Single and paired replacements in a nanobody designed against L-dopachrome isomerase

The target is L-dopachrome isomerase from Valvatida, possibly a single domain of it.

Target sequence: MPVLKIITNIPKGEMASDLELKLSNKLKECITQWKEQYFTIWLLPGQRIIRGRDNSPNAIIELYCCAAFNDTETNRQITRLLIEFSSKELGIAQDRMSVLLYRLKSDCVGLANGTLVSDLVPEHTDLHRLSS

Starting nanobody, numbered sequentially along the chain: QVQLQESGGGLVQAGGSLRLTCALSERNPYLNIFGWFRQPPGKEREFVASLDWDDGSTHYTDSVKGRFTISRDNAENTLYLQMNSLKTEDTAVYYCAAAMDLDNPGAEYYAYWGQGTQVTVSS

All structures and changes in binding come from a computational model, and none is measured.

1. It seems that p.Tyr110Gly, placed in the starting design, is highly unfavorable to predicted binding. The binder's Tyr110, in CDR3, only grazes target Pro122, yet with glycine the model finds no reliable binding position. So small a contact does not explain the loss. The ring may support the shape of CDR3, which flexible glycine could not do.

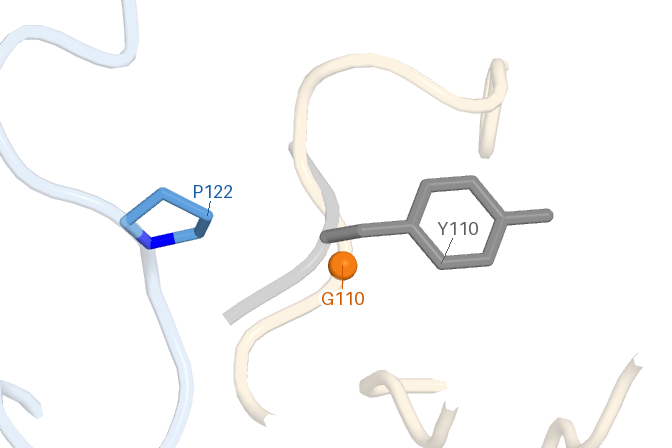
Close-up of p.Tyr110Gly near target Pro122, with the old side chain in gray, the new one in orange and target residues in blue. Throughout, dashed lines are the polar contacts of just the one model drawn; the description keeps to bonds found in a majority of the models.

2. After p.Tyr112Phe, the binder is predicted to bind more tightly, and this variant becomes the parent for subsequent trials. The CDR3 tyrosine hydrogen-bonds to the backbone of target Asp119, whereas phenylalanine, lacking the hydroxyl, just brushes Asp119 and Leu120. Binder Met100 gains packing against target Val117 and Val121, while binder Tyr30 and Glu108 lose contacts with target Thr115 and Thr125, respectively. The extra nonpolar packing may outweigh these losses.

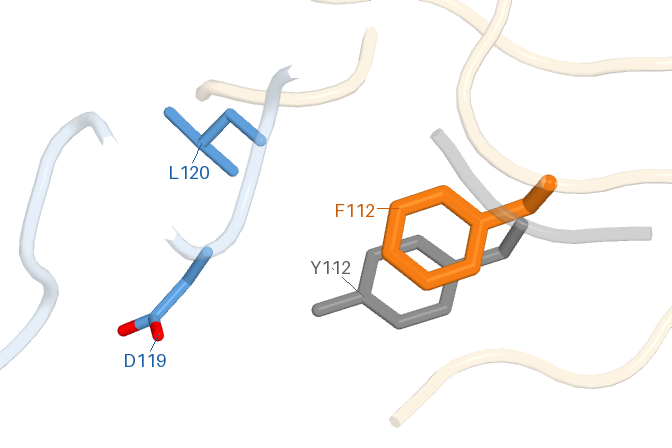
Close-up of p.Tyr112Phe with target Asp119 and Leu120.

3. As a variant of the parent, p.Tyr110Ala is predicted to be a much weaker binder and is dropped. Alanine lightly touches target Pro122, Thr125 and Leu127. Some contacts form elsewhere, but binder Tyr30 loses its hold on target Ala112, and binder Asp52 loses its salt bridge with target Lys35. These indirect effects fit the idea that Tyr110 helps position the binding loops.

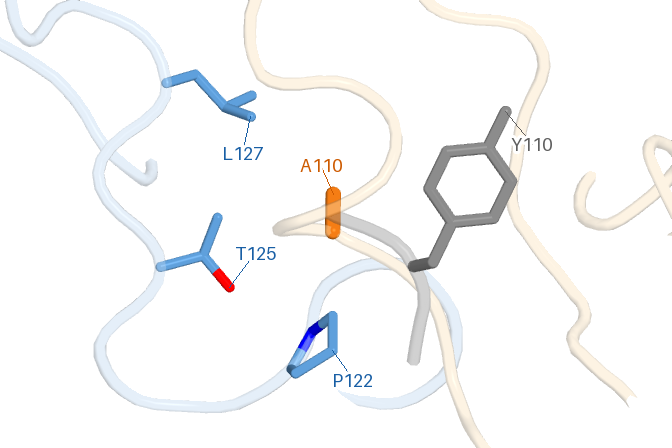
Close-up of p.Tyr110Ala with target Pro122, Thr125 and Leu127.

4. In the model, p.Leu102Asp seems strongly unfavorable to binding, so the parent is retained. The binder's Leu102, in CDR3, packs against target Trp34 and Leu130, and the aspartate variant has no dependable placement on the target. A charged group is probably costly to bury between these hydrophobic side chains.

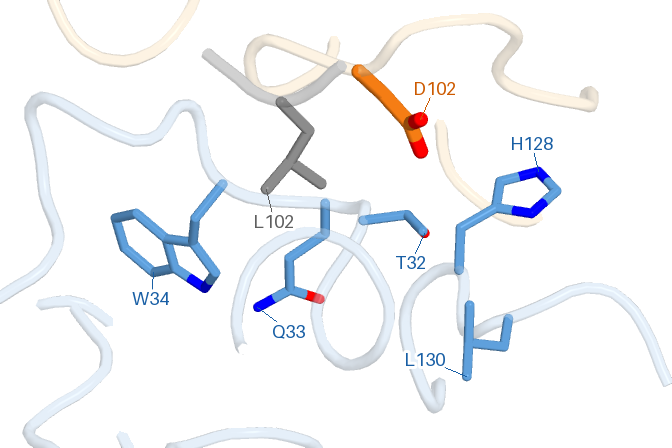
Close-up of p.Leu102Asp with target residues including Trp34 and Leu130.

5. After p.Leu102Thr, the binder is expected to bind far more loosely, and the replacement is discarded. The leucine's packing against target Trp34 and Leu130 again gives way to an uncertain complex. Threonine is uncharged but short and polar, which suggests that charge alone is not the problem and that the site needs nonpolar bulk.

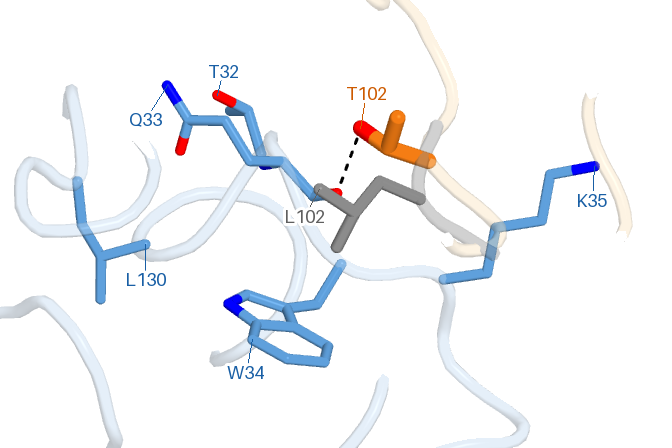
Close-up of p.Leu102Thr with target residues including Gln33, Trp34 and Leu130.

6. The p.Asp101Tyr variant is a weaker predicted binder than the parent and is not kept. In CDR3, Asp101 forms a salt bridge with target Lys35, hydrogen-bonds to target Gln37 and Tyr38, and packs against Lys35 and Tyr38. Tyrosine instead packs only against target Trp34. New contacts from binder Glu108 to target His124 and from binder Phe112 to target Leu120 apparently cannot make up for the lost polar network.

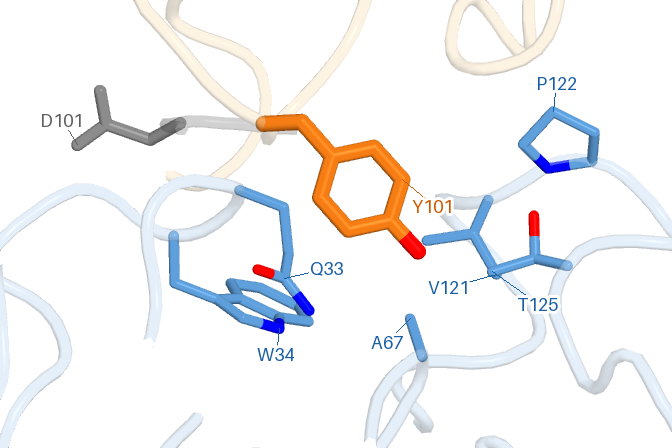
Close-up of p.Asp101Tyr with target residues including Gln33, Trp34 and Val121, showing the old binder laid onto the new pose.

7. It seems that p.Leu31Phe and p.Ile33Val together are unfavorable to predicted binding, and the parent stands. Both lie in CDR1. Phenylalanine packs against target Leu120 as leucine does, while valine gives up the isoleucine's faint contact with target Lys35. Binder Tyr30 shifts its packing from target Ala112 to Thr115, and binder Met100 loses target Val117. This trial cannot separate the effects of the two replacements.

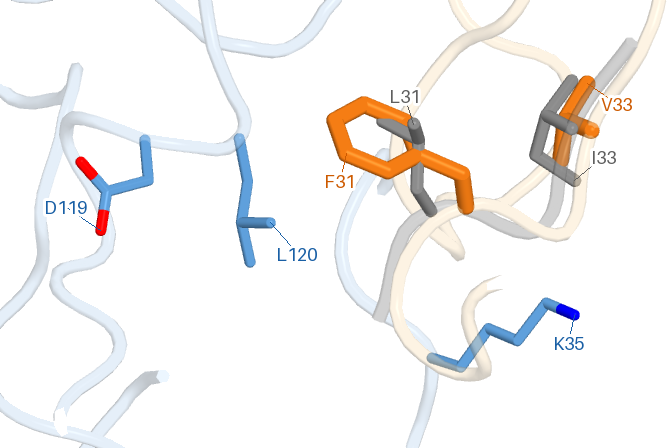
Close-up of p.Leu31Phe and p.Ile33Val with target Lys35, Asp119 and Leu120.

8. After p.Asp52Ala, predicted binding is much looser, and the variant is set aside. The binder's Asp52, in CDR2, forms a salt bridge with target Lys35, whereas alanine makes no lasting contact. Binder Met100 also loses target Val117, although binder Leu102, Tyr109 and Phe112 gain contacts. The result suggests that the lysine is best served by having both Asp52 and Asp101 as acidic partners.

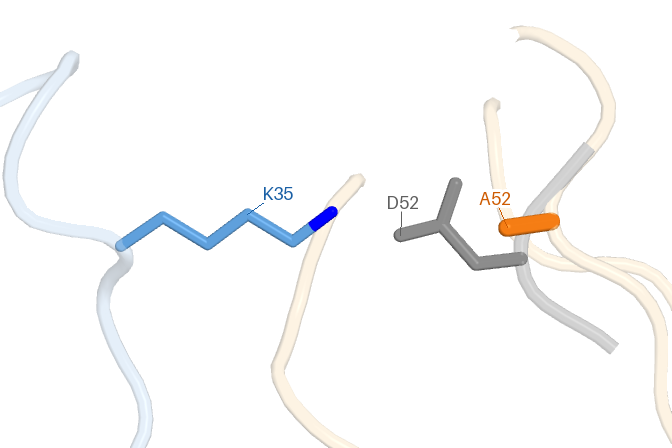
Close-up of p.Asp52Ala with target Lys35.

9. The variant carrying p.Asn28Thr and p.Tyr109Phe is computed to be a stronger binder and becomes the parent. Binder position 28, in CDR1, only skims target Leu120 with either side chain. In CDR3, Tyr109 hydrogen-bonds to the backbone of target Arg129 and Leu130 and packs against Leu130, whereas phenylalanine lies against target Gln33, Ala67 and Thr125. The contacts change more at position 109, but neither replacement is tested alone, so the gain belongs to the pair.

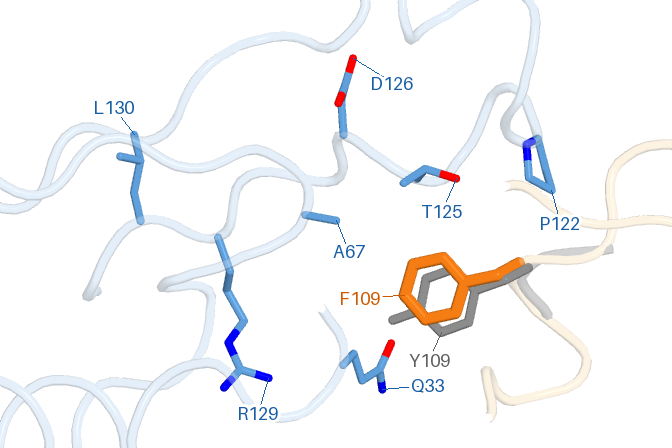
Close-up of p.Tyr109Phe with target residues including Gln33, Ala67, Thr125, Arg129 and Leu130.

10. Placed in the parent, p.Leu102Phe seems favorable to predicted binding and is carried forward. Leucine at this stage packs against target Gln33 and Trp34. Phenylalanine keeps both and also reaches target Ala67 and Val121, while binder Phe109 gives up Ala67 and binder Asp103 moves its packing from target Gln33 to Lys35. The larger ring probably fills this mostly nonpolar site more completely, in keeping with the poor predictions for aspartate and threonine.

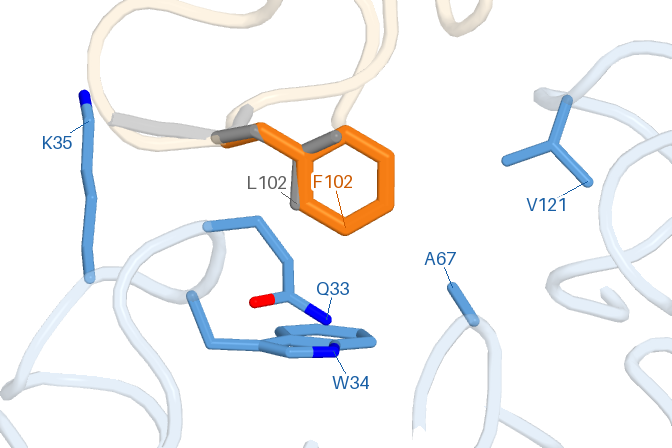
Close-up of p.Leu102Phe with target Gln33, Trp34, Lys35, Ala67 and Val121.

11. After p.Asp101Glu and p.Tyr110Gln, the binder is predicted to bind far more loosely, and neither is kept. Glutamate still packs against target Lys35 but lacks the aspartate's salt bridge and its hydrogen bonds to target Gln37 and Tyr38. Glutamine packs against target Thr125 and Leu127. The binder shifts, parting its Tyr30 from target Ala112 and its Asp52 from Lys35. Glutamate may be too long for the site, but the loss of Tyr110 could equally be responsible.

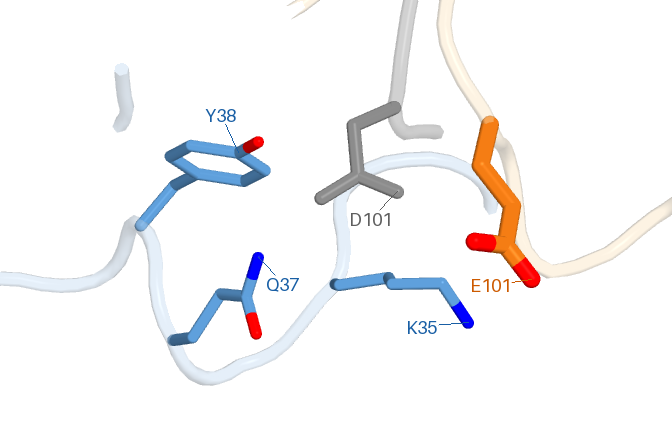
Close-up of p.Asp101Glu with target Lys35, Gln37 and Tyr38.

12. As a variant of the parent, p.Pro29Trp is a much weaker binder in the model and is rejected. The CDR1 proline has only a glancing contact with target Leu120. Tryptophan packs against target Met1 and Tyr38, and the binder sits differently. Its Tyr30 exchanges target Ala112 for new contacts with Tyr38 and Thr115, and its Asp52 no longer pairs with target Lys35. The bulky ring, or the loss of proline's rigidity, may displace CDR1.

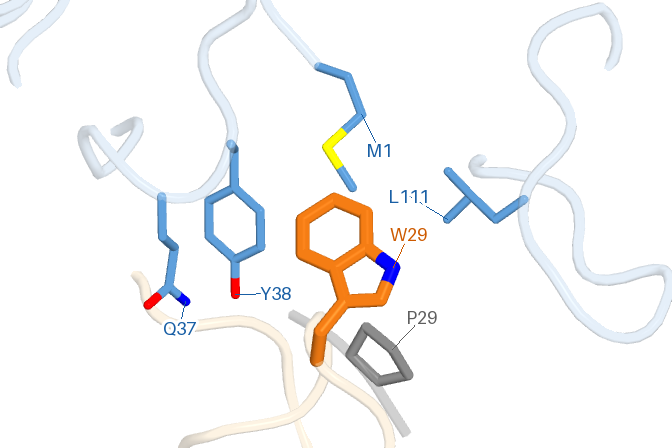
Close-up of p.Pro29Trp with target Met1, Gln37, Tyr38 and Leu111, showing the old binder laid onto the new pose.

13. It seems that p.Asp103Gly is very unfavorable to predicted binding, so the parent is unchanged. Glycine preserves the backbone-to-backbone hydrogen bond from this CDR3 position to target Gln33. It loses the aspartate's salt bridge with target Lys28 and its packing against target Lys35, and neighboring binder Phe102 leaves target Ala67. The acidic side chain therefore appears to matter, although added loop flexibility may contribute.

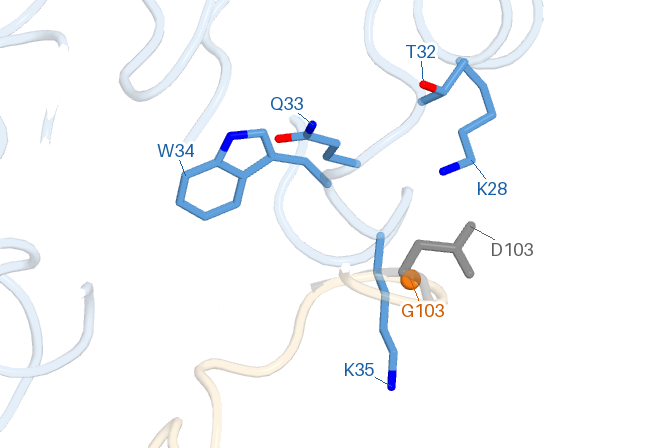
Close-up of p.Asp103Gly with target residues including Lys28, Gln33 and Lys35.

14. After p.Tyr30Arg and p.Phe109Asn, modelled binding is far weaker, and the pair is discarded. The binder's Tyr30, in CDR1, packs against target Tyr38, Leu111, Ala112 and Leu120 and hydrogen-bonds to the Ala112 backbone. Its Phe109 rests on target Gln33. With both rings replaced, the model cannot place the binder with confidence. Arginine is plausibly ill suited to the hydrophobic patch around Tyr30, but its effect is not isolated.

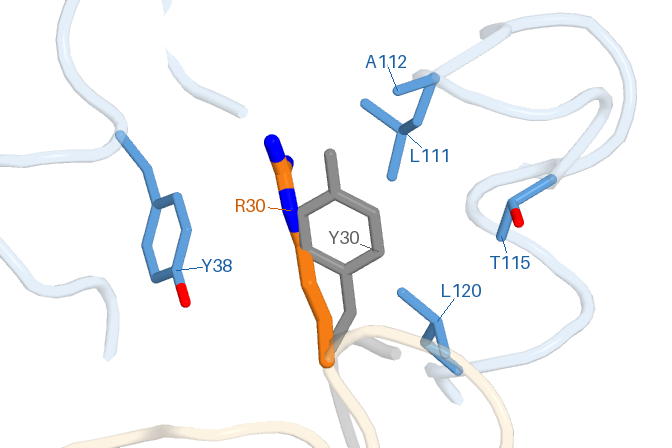
Close-up of p.Tyr30Arg with target Tyr38, Leu111, Ala112, Thr115 and Leu120.

15. On its own, p.Leu31Phe gives a much weaker predicted binder than the parent and is not adopted. Binder Leu31 makes only marginal contact with target Leu120, and the phenylalanine variant yields no trustworthy complex. The contacts do not account for this. Taken with trial 7, which uses an earlier parent, the result suggests that a ring here may crowd CDR1.

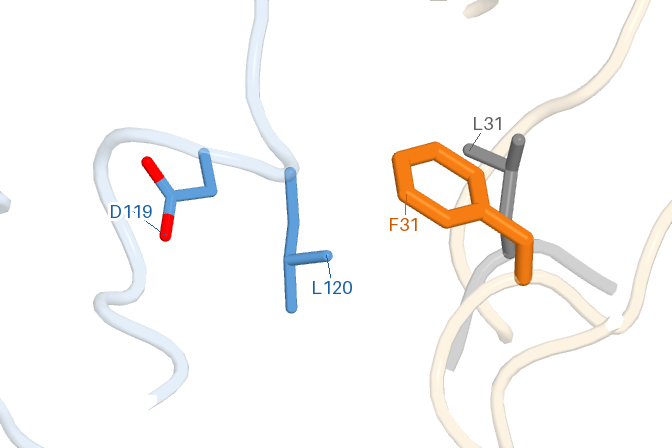
Close-up of p.Leu31Phe with target Asp119 and Leu120.

16. In the parent, p.Tyr30Met seems highly unfavorable to computed binding and is dropped. Methionine still packs against target Tyr38, Leu111 and Leu120 and adds target Met1, but it loses both the packing and the hydrogen bond at target Ala112. Despite some gains elsewhere, binder Asp52 loses target Lys35, and binder Met100 loses target Val117 and Val121. Hydrophobicity alone appears insufficient here, perhaps because the tyrosine's ring and hydrogen bond fix the binder's orientation.

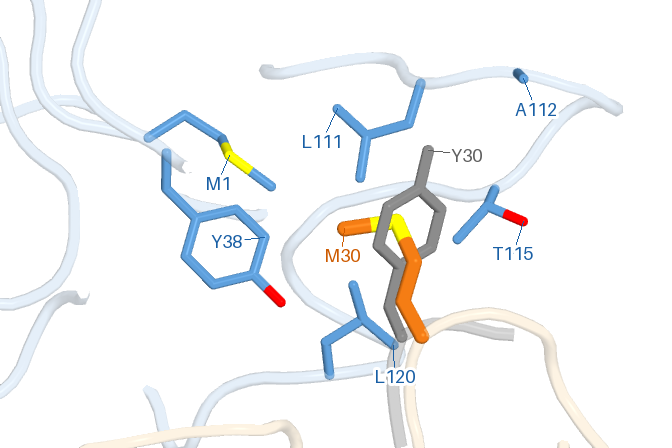
Close-up of p.Tyr30Met with target residues including Met1, Tyr38, Leu111, Ala112 and Leu120.

The best design overall is that of trial 10, which carries p.Asn28Thr, p.Leu102Phe, p.Tyr109Phe and p.Tyr112Phe. It is predicted to bind much more strongly than the starting nanobody, and the model is confident in its interface.

Final sequence: QVQLQESGGGLVQAGGSLRLTCALSERTPYLNIFGWFRQPPGKEREFVASLDWDDGSTHYTDSVKGRFTISRDNAENTLYLQMNSLKTEDTAVYYCAAAMDFDNPGAEFYAFWGQGTQVTVSS

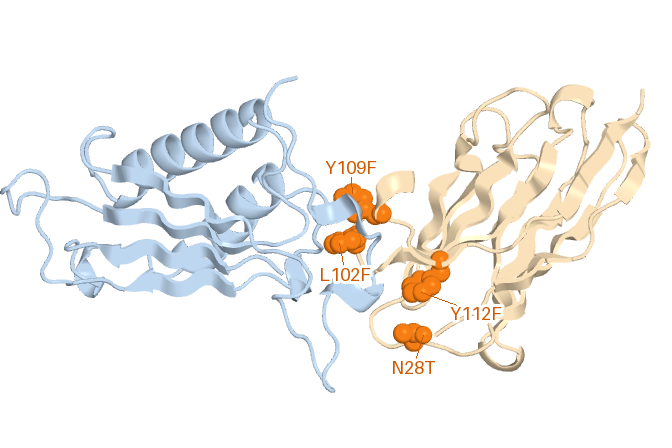
The whole final complex, with the target in pale blue, the binder in pale orange and the side chains that differ from the start as orange spheres.

Against this target, the predictions favor acidic side chains facing its lysines. Binder Asp52 and Asp101 share target Lys35, Asp101 also hydrogen-bonds to target Gln37 and Tyr38, and binder Asp103 pairs with target Lys28. Every variant that replaces one of these aspartates fares worse.

The predictions also favor large, mostly nonpolar side chains on the adjoining surface. Binder Tyr30 covers target Tyr38, Leu111, Ala112 and Leu120 while supplying a hydrogen bond, and binder Phe102 fills the site formed by target Gln33, Trp34, Ala67 and Val121. Binder Met100, which is never varied, packs against target Trp34, Val117, Leu120 and Val121. Phenylalanine is preferred to tyrosine at binder position 112, and also at 109 when accompanied by Thr28.

The changes to avoid, according to the model, are short polar or charged residues at binder position 102, bulky rings at 29 or 31, and the loss of Tyr30, the three aspartates or Tyr110, which appears important despite making so little contact with the target.